# An antibody Fv against an acyl carrier protein

An arginine projecting from a loop was the most distinctive residue of this site on an acyl carrier protein from Acidobacteriota. The binder was an antibody Fv, with its heavy chain (HC) and light chain (LC) each numbered sequentially. All structures and binding outcomes here were computed, not measured.

Target: METCVADDLTQDVIAVIAREQRLPADSISPDATFEELKIDSLDGVNIVFALEEKYNLTIPDEVAREMKSVRQVVDALRKQLSTPSPSPSPASA

Starting design: VH: EVKLLESGGGLVQPGGSLKLSCAASGFTISKNWMNWVRQAPGKGLEWIGEIRAYSGTINYTPSLKDKFIISRDNAKNTLYLQMIKVRSEDTALYYCVRENHEDQSIDSWGQGTLVTVSA VL: QAVVTQESALTTSPGETVTLTCRSSTGEDLGRVVVNWVQEKPDHLFTGLIGGTNNRIPGVPARFSGSLIGDKAALTITGAQTEDEAIYFCALHYRKSIVFGGGTKLTVL

In silico complex, binder last:
């Protein structure tokens, strides 16, 4: 009877993916893979860009490349949001 | 208040070109999906295409792909539609439309700008 | 590419409940497609009513609701009013395109 209730970050990630892919948000499982959702590499880049803008952060390319499911996106964002962003002084503007 | 104001319509000869503008206020166009839609006299609505938030990915109705160029100027908060080699069938009211990502709605419409292609 | 079909015209009376429908020619499951409803009033005044298939856009009267019924999307006006006389378009939002229906002219006598 009990279903897994997604937390706020998971729901926010699902909403971003739903917008970017024009899917109903309730059709996206928290465990869905990008392959299951037919999200290709260009779509993935656009989703990452949307998440960076929403949360005002920078996701390193290596982290973005490992994002192949809703759960992986949420896990990566949870780490980024719970730790300070890398300082921009040595490497970025 | 969200406002969309189209301009640049007018009379144009077949084979000519025309660039329409949509000035947006009350929100940031680069953070929203923006759409162009037209309505020919006595006809229904036809989606022309979109420019998506952030990345600026552009998509068109396939049959209209070679007739239009969508662009935006984020500094001016303005959306554009370039019309190429217009034909009489392109006579229509052209609308700028915002797509709200939070509820997946086409929620804000401009008043339209009229393009008339003289025969 | 899909053709989106709506009733061409419907007539109702003030206080009655009327349901407008919208379907795709390809018959795909509309539970996997986002549906919008838009109202056109004179002179070419367009107002969004329903987004996300069943979410009333803020400011839209509560008598308007969106749903899925069988293989169709539906706009229901519960207790129609004379000012609801208008043309109603549905829009099916596909991954990289939007397709509008032909519109339903609703007459409220």
């Amino acid at each position: 009877m009990e279903t897994c209730v997604a937390d706020d970050l998971t729901q926010d990630v699902i909403a971003v993916i739903a917008r970017e892919q024009r899917l109903p948000a309730d059709s996206i499982s928290p465990d869905a893979t990008f392959e299951e959702l037919k999200i290709d590499s260009l779509d993935g880049v656009n989703i990452v860009f949307a998440l960076e803008e929403k949360y005002n952060l920078t996701i390193p390319d290596e982290v973005a490349r490992e994002m192949k499911s809703v759960r992986q996106v949420v896990d990566a964002l949870r780490k980024q949001l719970s730790t300070p962003s890398p300082s921009p002084s040595p490497a970025s503007a | 208040e969200v406002k969309l104001l189209e301009s640049g319509g007018g009379l144009v000869q077949p084979g000519g070109s025309l660039k329409l503008s949509c000035a947006a206020s009350g929100f940031t166009i680069s953070k929203n999906w923006m759409n162009w839609v037209r309505q020919a006299p006595g006809k229904g609505l036809e989606w022309i295409g979109e420019i998506r938030a952030y990345s600026g990915t552009i998509n068109y109705t396939p049959s209209l792909k070679d007739k239009f160029i969508i662009s935006r100027d984020n500094a001016k908060n303005t959306l554009y539609l370039q019309m190429i080699k217009v034909r009489s069938e392109d006579t229509a009211l052209y609308y700028c439309v915002r797509e709200n990502h939070e509820d997946q709605s086409i929620d804000s419409w401009g008043q339209g700008t009229l393009v008339t292609v003289s025969a | 590419q899909a053709v989106v079909t709506q009733e061409s015209a419907l007539t109702t009376s003030p206080g009655e409940t009327v349901t407008l429908t919208c379907r795709s020619s390809t018959g795909e499951d509309l539970g996997r497609v986002v549906v919008n409803w838009v109202q056109e009033k004179p002179d070419h005044l367009f107002t969004g009513l329903i987004g996300g298939t069943n979410n009333r856009i803020p400011g839209v009267p509560a008598r308007f609701s969106g749903s899925l019924i069988g293989d169709k999307a539906a706009l229901t006006i519960t207790g129609a009013q004379t000012e609801d006389e208008a043309i109603y378009f549905c829009a099916l939002h596909y991954r990289k395109s939007i397709v509008f229906g032909g519109g339903t002219k609703l007459t409220v006598l």

In the starting model, that arginine, target Arg22, formed salt bridges with HC Glu50 and Glu99, lay against HC Trp33 and LC Ile98, and sat near the like charge of HC Arg52. Elsewhere, HC Tyr54 covered a helical patch at target Phe49, Ala50 and Glu53. Each mutant was built on and compared with the current lead, initially this design.

## 1. HC Gln104→Asp

HC Gln104→Asp, in CDR-H3, left predicted affinity about the same and was not kept. Glutamine had hydrogen-bonded to the backbone of target Ala18 and Leu23, whereas the shorter aspartate only grazed Arg19 and Arg22. Those bonds apparently contributed little net benefit.

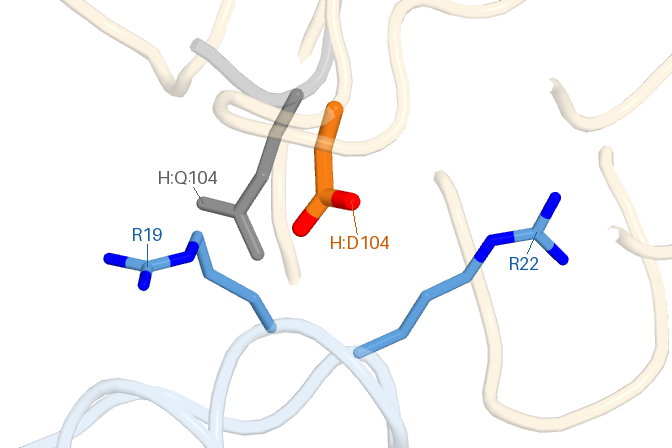
HC Gln104→Asp near target Arg19 and Arg22 (blue), with the old side chain gray, the new one orange and the old binder laid onto the new pose. Dashes in these pictures mark polar contacts in a single prediction; the text counts only contacts that most of the models share.

## 2. LC His93→Leu

With LC His93→Leu, in CDR-L3, predicted affinity rose, and the mutant became the current lead. Histidine had scarcely reached target Arg22, but leucine packed against it. Arginine has a hydrocarbon stem as well as a charged tip, which may explain why a nonpolar neighbour suited it.

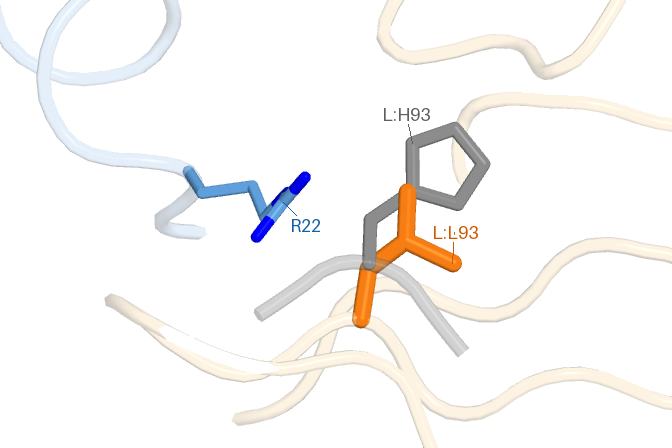
LC His93→Leu beside target Arg22.

## 3. LC Tyr94→Arg and Lys96→Ser

Pairing LC Tyr94→Arg with Lys96→Ser made no real difference to predicted affinity, so neither was retained. Position 94 kept its hydrogen bond to target Arg22, made through the binder's backbone. Lys96 had merely brushed target Arg22 and Asp40, leaving serine little to lose.

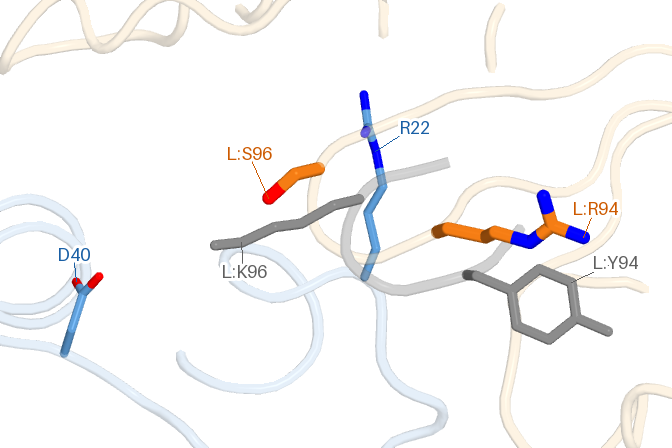
LC Tyr94→Arg and Lys96→Ser with target Arg22 and Asp40.

## 4. HC Ser30→Arg

HC Ser30→Arg, in CDR-H1, raised predicted affinity and was carried forward. Neither residue made steady contact with the target, so direct contacts did not explain the gain. Farther away, LC Tyr94 traded its backbone bond to target Arg22 for packing against Leu23, while the LC Arg95 backbone gained bonds to target Gln21 and Arg22.

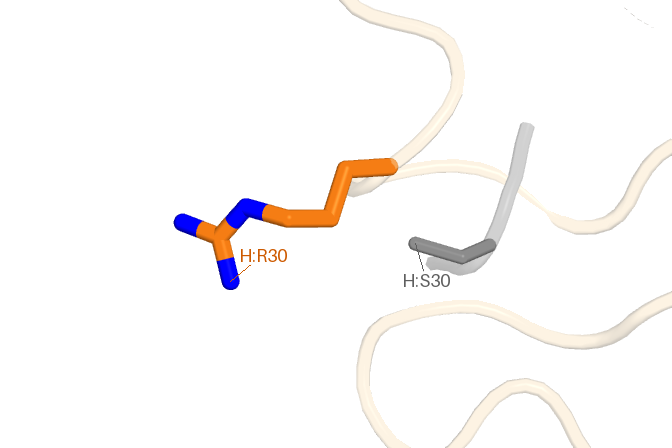
HC Ser30→Arg, with no target residue near enough to draw.

## 5. LC Leu93→Glu

After LC Leu93→Glu, predicted affinity fell steeply, and leucine stayed. Glutamate still lay against target Arg22 and even added a salt bridge. Because HC Glu50 and Glu99 already paired with that arginine, burying another carboxylate probably cost more in lost hydration and repulsion than it returned.

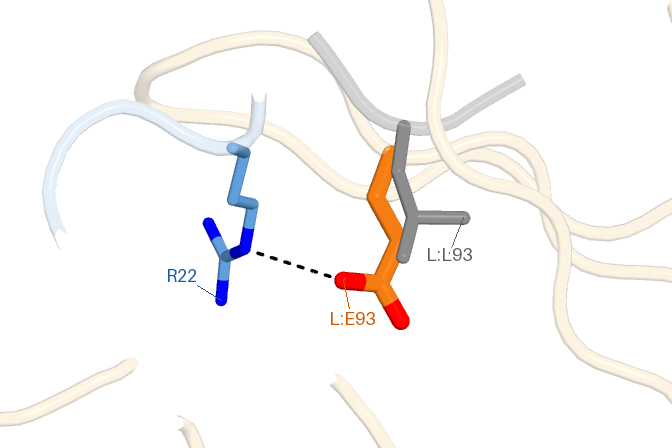
LC Leu93→Glu beside target Arg22.

## 6. HC Trp33→Phe and His101→Tyr

Together, HC Trp33→Phe and His101→Tyr raised predicted affinity, and both entered the current lead. Phenylalanine preserved the packing against target Glu20 and Arg22. Where histidine had only skimmed target Arg19, tyrosine rested on Arg19 and Glu20 and hydrogen-bonded to the latter. Salt bridges also appeared from HC Arg30 to target Glu53 and from HC Arg52 to target Glu20. Neither mutation could be credited alone.

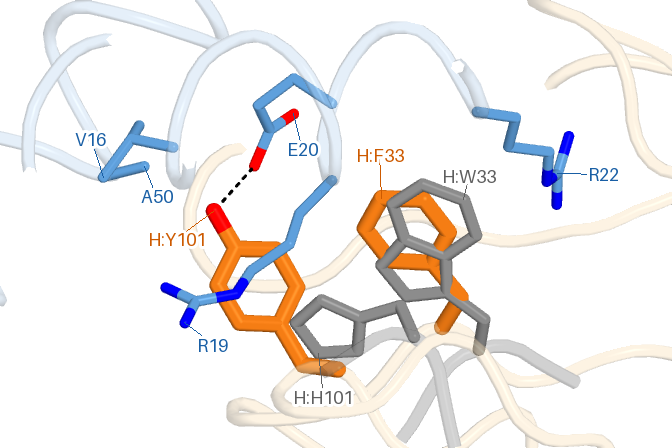
HC Trp33→Phe and His101→Tyr with target Arg19, Glu20 and Arg22.

## 7. HC Phe33→Tyr and Ser55→Leu

The mutant carrying HC Phe33→Tyr and Ser55→Leu fell far below the current lead in predicted affinity. Tyr33 hydrogen-bonded to target Glu20 and the Arg19 backbone, while HC Tyr101 lost its hold on Glu20, suggesting that the tyrosines competed. In CDR-H2, Leu55 kept serine's packing against target Asn46 and Phe49 but lacked its hydrogen bond to Asn46.

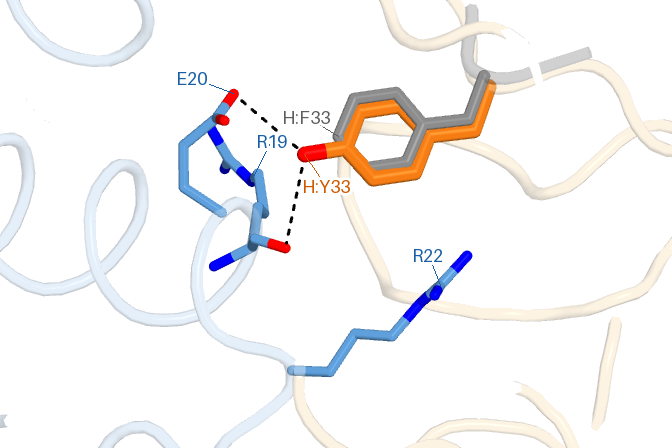
HC Phe33→Tyr with target Arg19, Glu20 and Arg22.

## 8. LC Leu93→Val

LC Leu93→Val sharply lowered predicted affinity and was discarded. Valine still touched target Arg22, but LC Val34 lost its packing there and LC Tyr94 left target Leu23. A shorter side chain, branched next to the backbone, may have disturbed the surrounding fit.

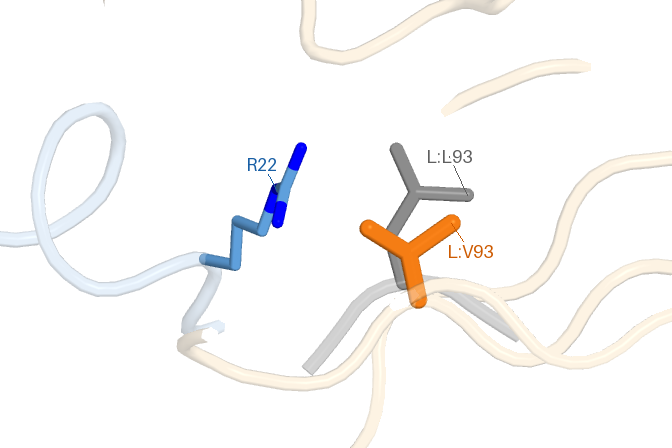
LC Leu93→Val beside target Arg22.

## 9. LC Tyr94→Leu and Arg95→Pro

With LC Tyr94→Leu and Arg95→Pro, predicted affinity held about level, and the current lead stood. Proline gave up arginine's hydrogen bonds to target Gln21, Arg22 and Leu37, and position 94 lost its packing against Leu23. New backbone bonds from LC Leu94 and Ser97 to target Arg22 may have compensated.

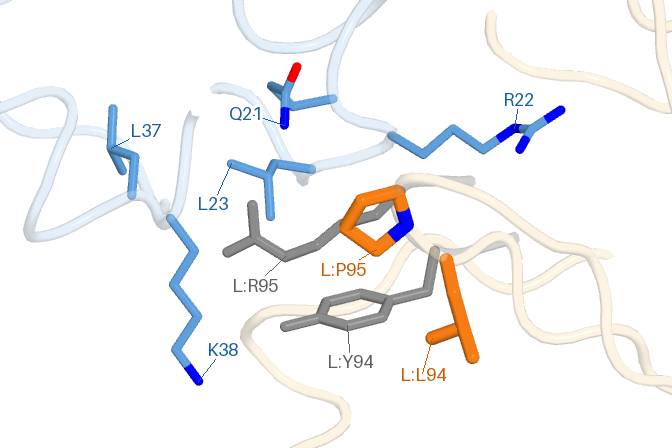
LC Tyr94→Leu and Arg95→Pro with target Gln21, Arg22, Leu23 and Leu37.

## 10. HC Ser55→Leu

Alone, HC Ser55→Leu left predicted affinity essentially unchanged and was not adopted. It exchanged a hydrogen bond to target Asn46 for added packing against Val45. This pointed to HC Tyr33 as the likely source of the fall in mutant 7.

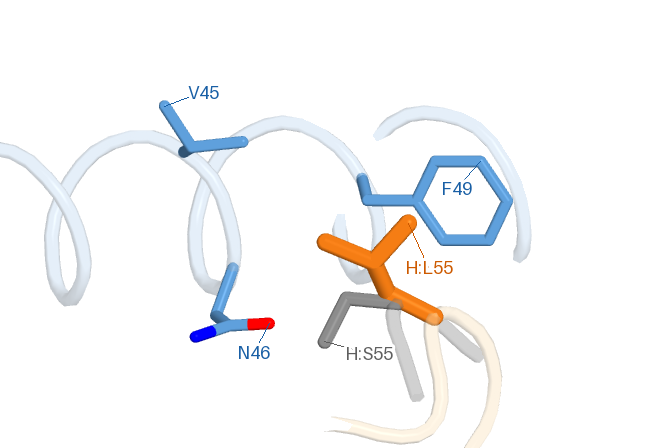
HC Ser55→Leu with target Val45, Asn46 and Phe49.

## 11. LC Arg95→Pro

LC Arg95→Pro by itself roughly matched the current lead in predicted affinity, without replacing it. Arginine's hydrogen bonds gave way to simple packing against target Gln21, and LC Tyr94 regained its backbone bond to target Arg22. The arginine's elaborate network thus seemed replaceable.

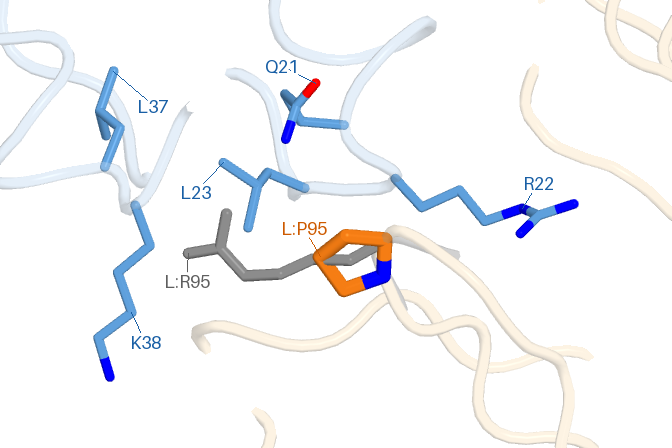
LC Arg95→Pro with target Gln21, Arg22, Leu37 and Lys38.

## 12. LC Arg95→Phe

For LC Arg95→Phe, predicted affinity fell, and arginine remained. Like proline, phenylalanine lost the hydrogen bonds and leaned on target Gln21, so its contacts did not explain the difference. A bulky ring may have fitted these polar surroundings less well than compact proline.

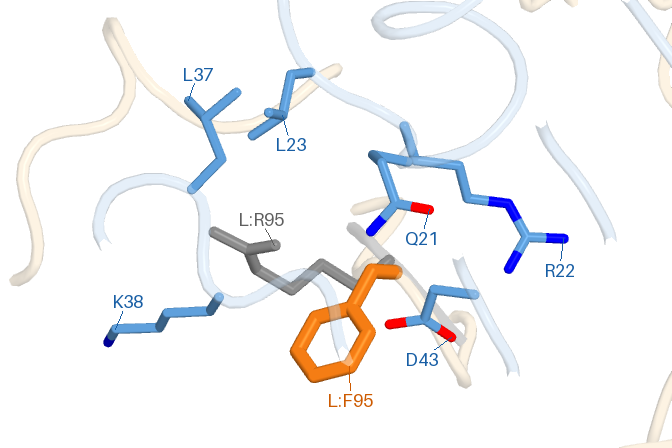
LC Arg95→Phe with target Gln21, Arg22, Leu37 and Asp43.

## 13. HC Glu102→Lys

The CDR-H3 charge reversal HC Glu102→Lys lowered predicted affinity and was dropped. The backbone hydrogen bond to target Arg19 survived, but the salt bridge did not. Replacing an attractive charge with a like one probably accounted for the loss.

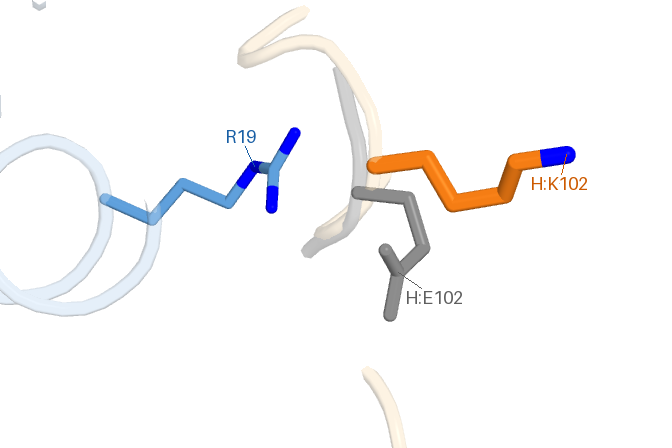
HC Glu102→Lys beside target Arg19.

## 14. HC Phe33→Tyr and LC Ile98→Thr

Combining HC Phe33→Tyr with LC Ile98→Thr brought a large fall in predicted affinity, and neither was kept. Again Tyr33 bonded to the backbone of target Arg19 while HC Tyr101 lost target Glu20. The smaller, more polar threonine also surrendered isoleucine's packing against target Arg22, so both mutations may have contributed.

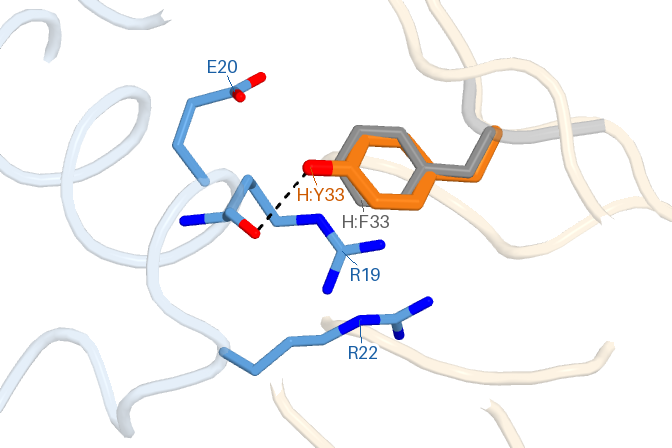
HC Phe33→Tyr with target Arg19, Glu20 and Arg22, the old binder laid onto the new pose.

## 15. LC Leu93→Ile and Tyr94→Ile

LC Leu93→Ile with Tyr94→Ile sent predicted affinity far below that of the current lead. Ile93 still met target Arg22, but Ile94 lost tyrosine's contact with target Leu23. As with valine at 93, LC Val34 withdrew from Arg22. Branching near the backbone was again suspect, although this pair could not isolate it.

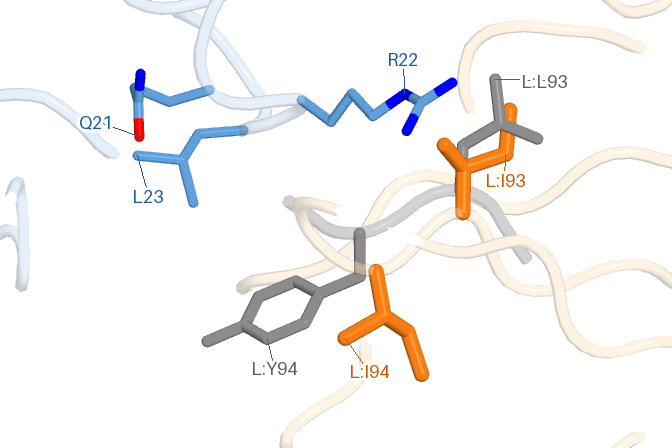
LC Leu93→Ile and Tyr94→Ile with target Gln21, Arg22 and Leu23.

## 16. HC Glu50→Arg and LC Tyr94→Asp

When HC Glu50→Arg accompanied LC Tyr94→Asp, predicted affinity fell heavily, and the mutant was set aside. The complex could not be modelled reliably, leaving its contacts unknown. Turning a salt-bridge partner of target Arg22 into a positive charge was a plausible but unproven cause.

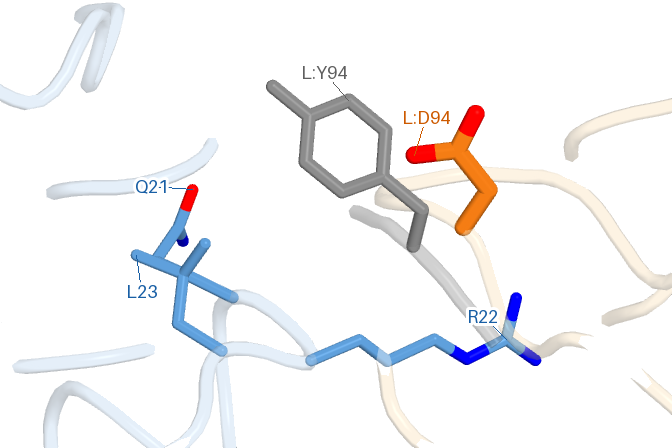
LC Tyr94→Asp with target Gln21, Arg22 and Leu23.

## 17. HC Tyr54→Arg and LC Arg95→Lys

With HC Tyr54→Arg and LC Arg95→Lys, predicted affinity rose, making this mutant the current lead. In CDR-H2, Arg54 kept tyrosine's packing against target Ala50 and Glu53 and added salt bridges to Glu20 and Glu53. Lys95 preserved arginine's hydrogen bonds, packed against target Lys38 and bonded to its backbone. Either mutation might have outweighed the losses, which included the bridge from HC Arg52 to target Glu20.

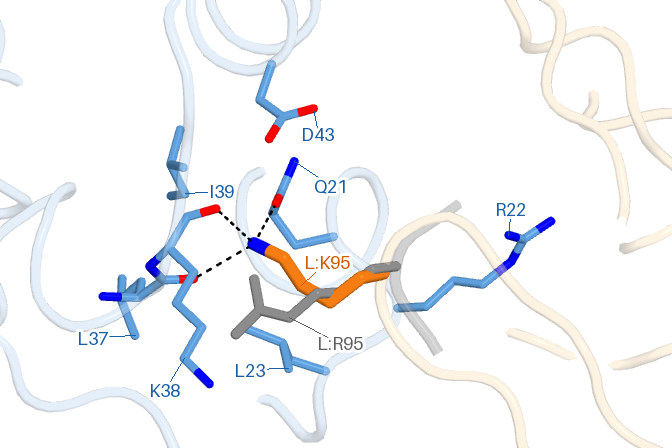
LC Arg95→Lys with target Gln21, Arg22, Leu37 and Lys38.

## What the predictions favored

Mutant 17 was the best design overall, with a confidently modelled interface and predicted affinity far above the start. It carried HC Ser30→Arg, Trp33→Phe, Tyr54→Arg and His101→Tyr, together with LC His93→Leu and Arg95→Lys.

Final design: VH: EVKLLESGGGLVQPGGSLKLSCAASGFTIRKNFMNWVRQAPGKGLEWIGEIRARSGTINYTPSLKDKFIISRDNAKNTLYLQMIKVRSEDTALYYCVRENYEDQSIDSWGQGTLVTVSA VL: QAVVTQESALTTSPGETVTLTCRSSTGEDLGRVVVNWVQEKPDHLFTGLIGGTNNRIPGVPARFSGSLIGDKAALTITGAQTEDEAIYFCALLYKKSIVFGGGTKLTVL

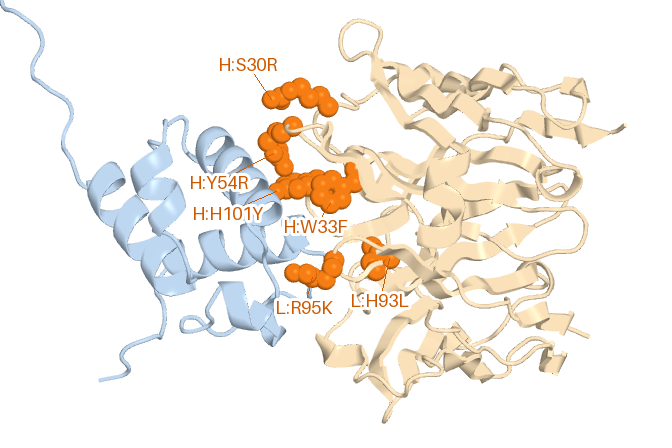
The final complex, with the target pale blue, the binder pale orange and side chains that differ from the start as orange spheres.

The predictions favored surrounding target Arg22 with acidic partners at HC 50 and 99 and nonpolar packing from LC Val34, Leu93 and Ile98. Target Arg19 was best served by glutamate at HC 102, and target Glu20 by phenylalanine at HC 33 paired with tyrosine at HC 101. Arginines at HC 30 and 54 complemented target Glu53, while lysine at LC 95 reached target Gln21 and the backbone of Leu37 and Lys38. HC 55 and 104 and LC 94 to 96 tolerated some variation.

The predictions disfavored an acid or a β-branched residue at LC 93, tyrosine at HC 33, phenylalanine at LC 95, and positive charge at HC 102 or, less certainly, HC 50. Around target Arg19 to Arg22, they favored a side chain that fitted its neighbours over one that merely added a polar bond.